The target is an HD domain-containing protein from Gammaproteobacteria, possibly one domain of a longer chain. Its site consists of helical surface and neighbouring loops.

Target sequence: DQYRHLAEDPLCIELALWAHDVIYDPRASDNEARSADWFAQQFADSILTNSQRARVHELILATIHPHPHTDPDMALLQDIDLSILGADAELYDRYEGWIRQEYKFVPEAGFRKGRSTVLRSFLDQDVIYHTAELRERLEMLARDNLSRALGKLSEG

Starting minibinder, 63 residues: MSRYERLLEKALENAEYWGEELLERAMRRIEKYMPGSLEEFLEIMEGMTIEEQESYVRFLTSP

Co-folded model of the target and the binder:
Amino acid sequence: DQYRHLAEDPLCIELALWAHDVIYDPRASDNEARSADWFAQQFADSILTNSQRARVHELILATIHPHPHTDPDMALLQDIDLSILGADAELYDRYEGWIRQEYKFVPEAGFRKGRSTVLRSFLDQDVIYHTAELRERLEMLARDNLSRALGKLSEG
Amino acid sequence: MSRYERLLEKALENAEYWGEELLERAMRRIEKYMPGSLEEFLEIMEGMTIEEQESYVRFLTSP
């Protein structure tokens, strides 16, 4: 999509993102591993090289344990995975509403405290985005969105 | 035994099914960003099924 030109291996990045989106279940504890397994099953007989398949598998798994990476495609994938945080305010606020619906089984006080904890963990980081281009585009929007959402969570 | 200790003991028992390390990460994050909220967190957990507890702890430790 719009970030393809930043990647050293854009095909593998797009496949990893697609696999990640297909398998997501908010109640599951192993979404990233399930996405990697699903990808391996879907593309076992494809024209992709063994190196390309291994790379996609590696990129899918990188979202399990996000840390700063020196690998530019892993850093880009992790930033794209967080790109919703830097959406325009209307989309972000709808995203927060969708999260509340996904976790409707959580009592309101638990949801407010839990979501606030997550949002503060992002704001506590020196930078949310570790690639220069996504940081330039998204960092300030994301911090605005997270701060606004924290304010709404404290109102009840 | 305190109410906190009873709630923690139950949470650790249930975490045998979905992961004590995940519970510990969630609790550290709560104490760091919402100090004083651990007893309430454990009380909320007690009202959930095992599957819901795992999902809630994942919610607290993932973006």

Every structure here is modelled, and every verdict on binding is a prediction from that model, not a measurement. Each trial alters the working design, the best so far. Target residues are always identified as such; all others are the binder's.

Q: I30 grazes target T117, and E40 forms a salt bridge with target K113. How do I30V and E40A affect affinity?

A: Predicted affinity decreases, and no reliable pose emerges. Losing the charge pair may contribute, but the swaps are not separated.

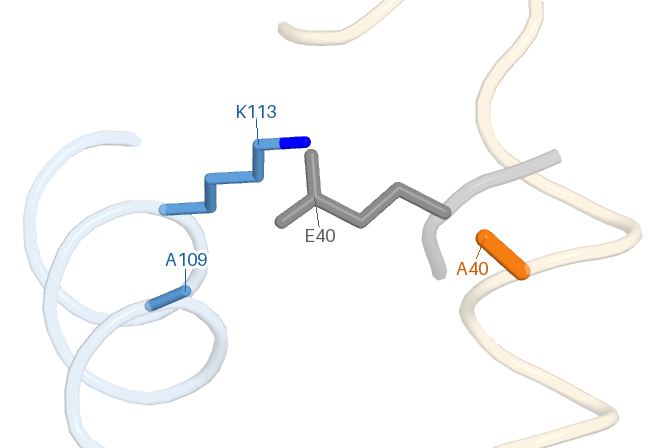
E40A beside target A109 and K113, with the old side chain gray, the new one orange and target residues blue. These views use one predicted model apiece and draw its polar contacts as dashes; the text goes by what most predictions agree on, which may be fewer bonds.

Q: In helix 4, E52 rests on target F105, while E54 hydrogen-bonds to target S29 and R58 lies against it. Do E52K, E54A and R58A make the association less stable?

A: No, predicted stability is about the same, so the starting design stays. The alanines lose target S29 and the pose shifts. New hydrogen bonds to target H65 and I64 may offset losses elsewhere.

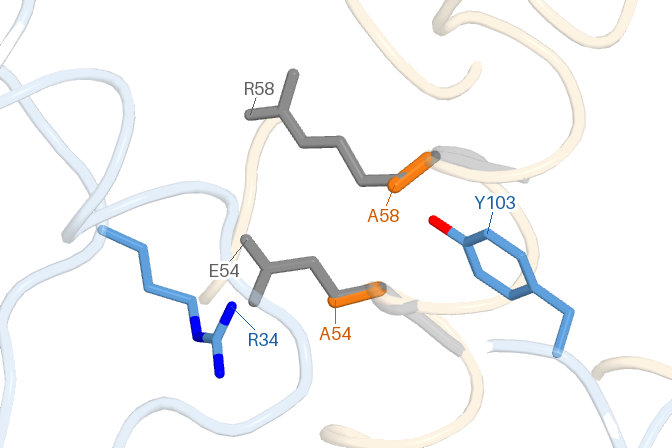
R58A and E54A with target R34 and Y103, the old binder overlaid on the new pose.

Q: Loop residue M34 touches target K113, and F59 nestles among target Y103, F111, G114 and R115. After M34Q and F59D, how well does this binder bind?

A: Probably less well, the model predicts, with no dependable pose. A charge in that partly aromatic pocket is a likely cost, though M34Q may share the blame.

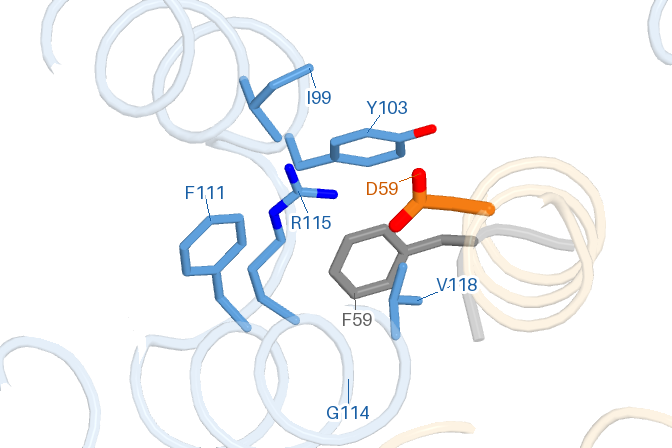
F59D among target Y103, F111, G114 and R115.

Q: E52 lies against target F105. Would replacing the working design with the E52Q variant improve our hit?

A: No, the predicted change is lateral and is not kept. Glutamine meets the ring as glutamate and lysine do, suggesting that charge matters little here.

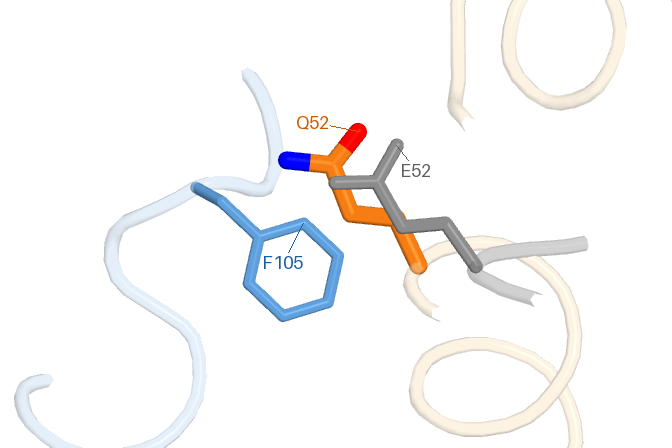
E52Q beside target F105.

Q: R29 in helix 2 touches target T117, and L60 in helix 4 touches target G114. If the binder carried R29K and L60M, would binding strengthen?

A: Yes, it is predicted to strengthen, and both swaps join the working design. The old contacts persist, while K29 adds target S121 and M60 adds target T117. Broader packing along this target helix may explain their joint gain.

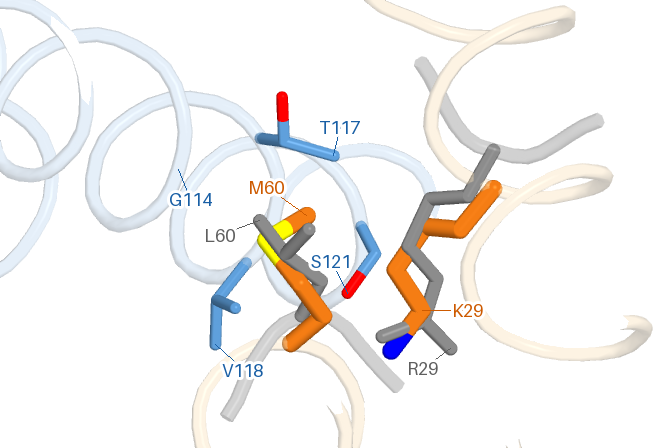
L60M and R29K with target G114, T117 and S121.

Q: K32 pairs with target D124, E51 brushes target R27, and E52 meets target F105. Is binding better after K32R, E51I and E52T, or not?

A: It is predicted to be far worse. Without a trustworthy pose, the contacts cannot say which swap is responsible.

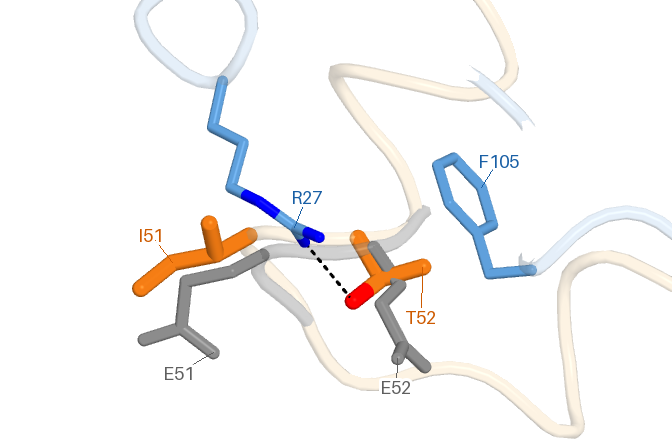
E52T and E51I near target R27 and F105.

Q: M34 now leans on target K113 and T117. What does M34E do to affinity?

A: Predicted affinity increases greatly, and the swap is kept. E34 stays against target K113 and forms a salt bridge with target R120, while S37 regains a hydrogen bond to target K113. An acid probably suits these two basic neighbours better than neutral methionine.

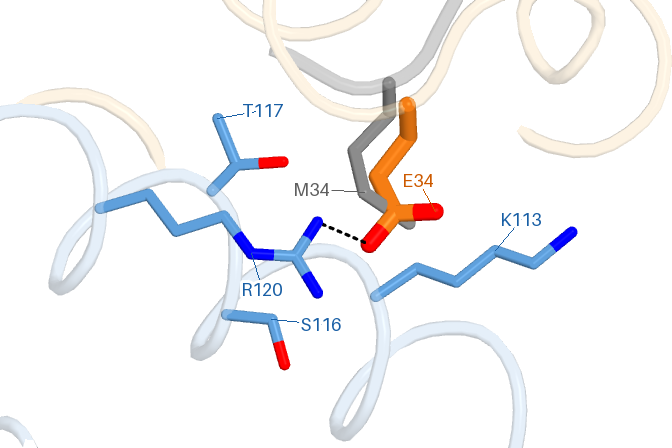
M34E with target K113, T117 and R120.

Q: E34 pairs with target R120, and Y56 touches target V106. Terminal P63 meets target L82 and F122, with backbone hydrogen bonds to target Y95 and R115. Do E34H, Y56R and P63R destabilize the association?

A: Yes, the modelled association becomes far less stable, with no convincing pose. Removing the acid and bringing charges to nonpolar patches could both hurt.

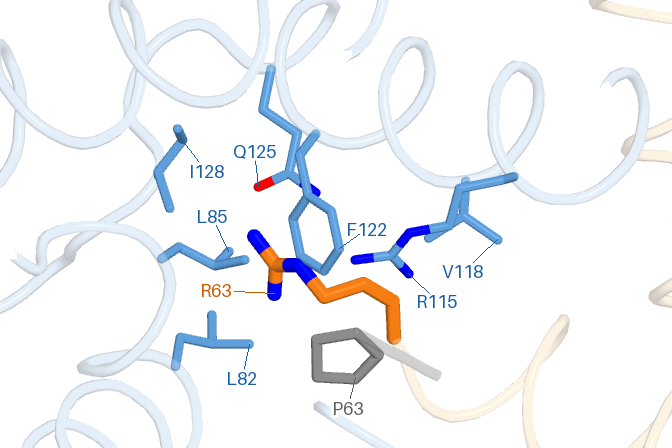
P63R overlaid on the earlier pose, near target L82, R115 and F122.

Q: E20 in helix 2 makes no lasting target contact. After E20Q, how well does the binder bind?

A: About as well as before, by prediction, and E20 stays. Glutamine also makes no steady contact, which probably explains the indifference.

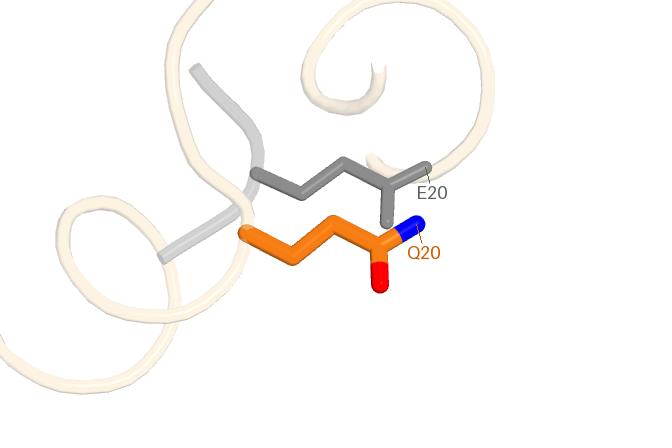
E20Q, with no target residue close enough to draw.

Q: I30 grazes target T117, S55 touches target R27 and hydrogen-bonds to target P26's backbone, and P63 meets target L82 and F122. Would adopting I30V, S55R and P63M improve our hit?

A: No, it is a large predicted setback. R55 gains a salt bridge with target E102, but M63 retains only target F122. V30 still grazes target T117, though its smaller size might loosen the binder's own packing. The cause remains unresolved.

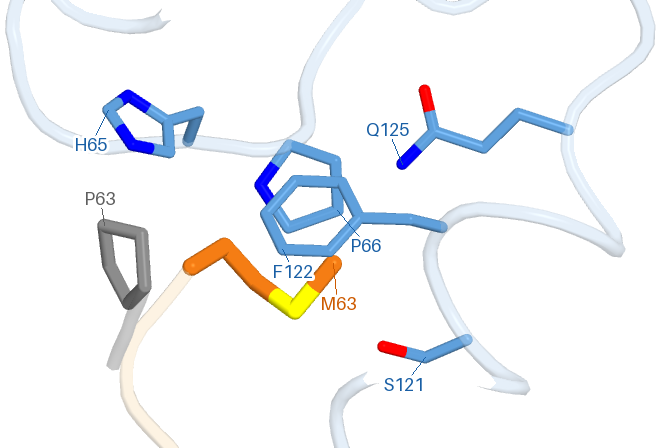
P63M near target P66 and F122, the old binder overlaid on the new pose.

Q: I44 in helix 3 rests on target P107, E51 brushes target R27, and R58 hydrogen-bonds to the backbone of target A28 and S29. With I44M, E51D and R58K, would binding get stronger?

A: No, it is expected to weaken. M44 moves to target G110, D51 skims target S29, and K58 loses the hydrogen bonds. Since an earlier variant tolerates R58A, disturbed packing may also matter: M48 loses target V106.

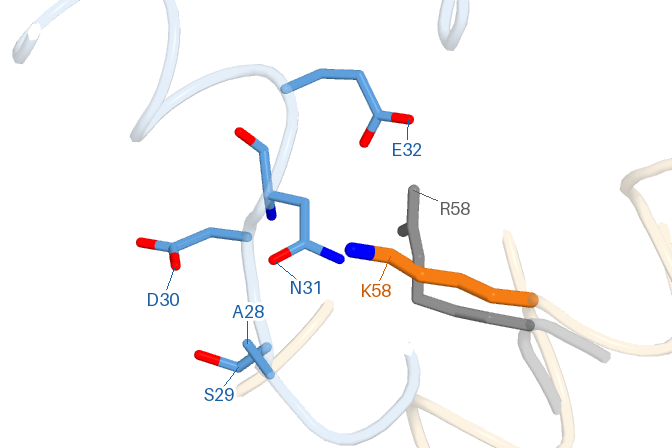
R58K beside target A28, S29 and N31.

Q: I44 touches target P107, E51 grazes target R27, and P63 meets target L82 and F122. Is binding better after I44W, E51D and P63L, or not?

A: The prediction is far worse, with no reliable pose. The larger side chains may fit poorly, but no swap is tested alone.

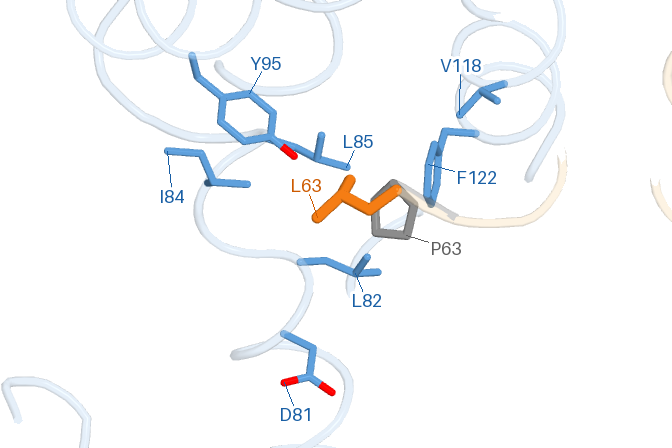
P63L among target L82, Y95 and F122.

Q: S55 contacts target P26 and R27, M60 rests on target G114, and P63 meets target L82 and F122. How do S55R, M60I and P63Q affect affinity?

A: Predicted affinity increases, and all three are kept. R55 forms a salt bridge and a backbone hydrogen bond with target E102 and lies against target F105. I60 keeps target G114, Q63 keeps target F122, and Y56 regains target G110. The charge pair plausibly helps, yet S55R also appears in a far poorer variant, so its companions matter.

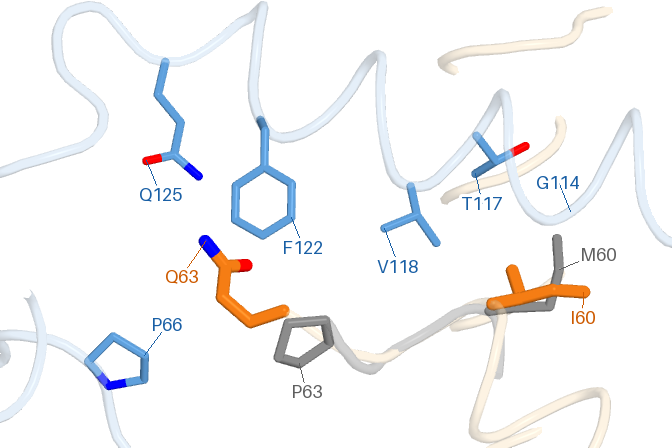
P63Q and M60I with target P66, G114 and F122, the old binder overlaid on the new pose.

Q: S37 in helix 3 hydrogen-bonds to target K113, while F41 and T61 lack steady target contacts. Do S37A, F41I and T61L make the association less stable?

A: No, it is predicted to become more stable, and the working design takes all three. A37 and I41 both press against target K113, while L61 has no lasting contact. Nonpolar packing around the lysine's carbon chain may outweigh the lost hydrogen bond.

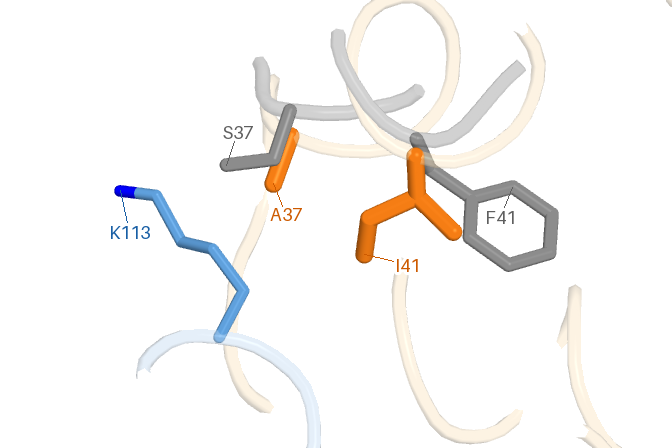
S37A and F41I beside target K113.

Q: Y33 lies along target T117 and S121 and hydrogen-bonds to target R120 and D124. E34 bridges target K113 and R120, and I60 skims target G114, T117 and V118. After Y33F, E34L and I60L, how well does the binder bind?

A: Probably far less well, as the model has it, and the pose is uncertain. Removing both the tyrosine hydroxyl and the acid likely deprives this charged patch of partners.

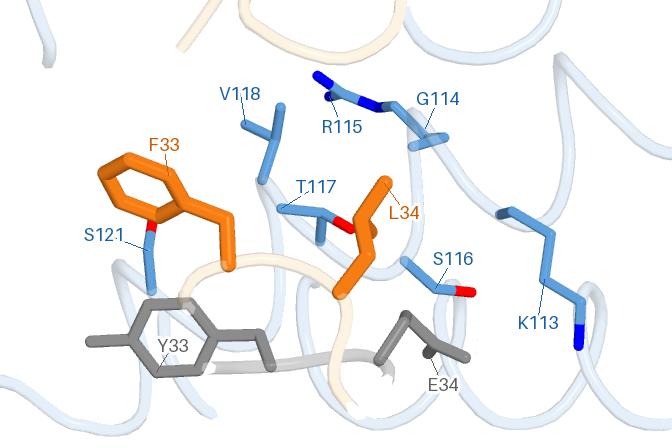
Y33F and E34L overlaid on the earlier pose, near target K113, T117 and S121.

Q: I44 covers target P107, A109 and G110. Y56 touches target V106 and hydrogen-bonds to target G110's backbone, and I60 grazes target G114. Would I44Q, Y56H and I60H improve our hit?

A: No, the model predicts a large setback and gives no credible pose. More polar side chains probably suit this largely nonpolar stretch poorly.

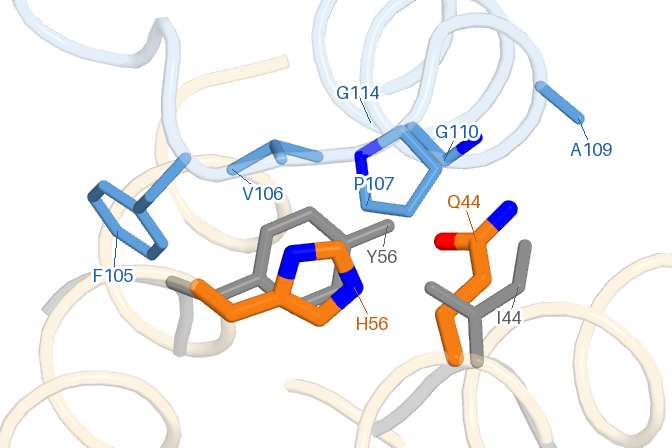
Y56H and I44Q overlaid on the earlier pose, near target V106, P107 and G110.

Q: E34 pairs with target K113 and R120, and R55 pairs with target E102 while sitting near the like charge of target R27. With E34R and R55M, would binding strengthen?

A: No, it is predicted to weaken sharply, with no dependable pose. Both swaps remove salt-bridge partners, and R34 would likely repel its basic neighbours.

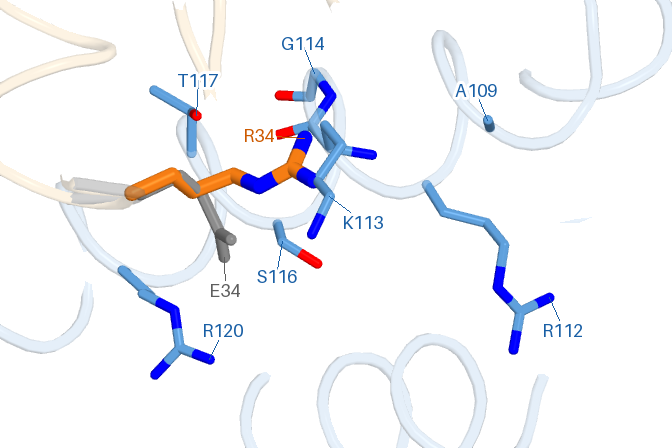
E34R overlaid on the earlier pose, near target K113, S116 and R120.

The best design carries R29K, M34E, S37A, F41I, S55R, L60I, T61L and P63Q. It is predicted to bind far better than the start, and its interface is modelled with confidence.

Final sequence: MSRYERLLEKALENAEYWGEELLERAMRKIEKYEPGALEEILEIMEGMTIEEQERYVRFILSQ

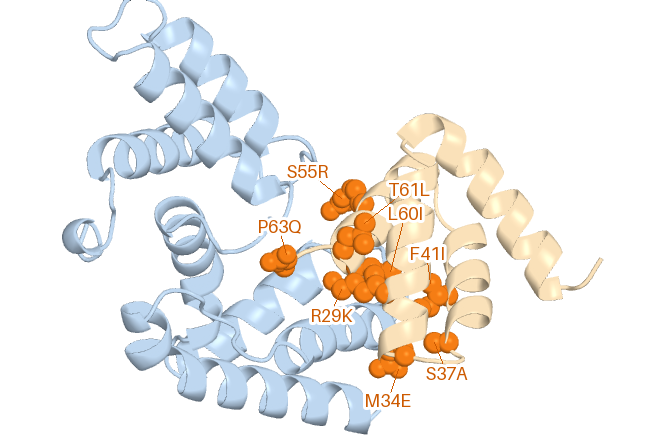
The final complex, with the target pale blue, the binder pale orange and side chains that differ from the start as orange spheres.

The predictions most clearly favor glutamate at binder position 34, facing target K113 and R120, the only swap to give a large gain alone. Nearby, the favored design keeps K32 and Y33 as polar partners for target D124 and sets nonpolar A37 and I41 against target K113.

On evidence from grouped swaps, the predictions also favor aromatic F59 against target Y103 and F111, and I44 and Y56 over target V106, P107 and G110. A nonpolar residue at 60 suits target G114, and arginine at 55 can pair with target E102, given suitable companions. Position 20 tolerates glutamine, and position 52 tolerates changes of charge. The predictions discourage losing the acid at 34, putting charge at 56 or 59, and making 44 bulkier or more polar.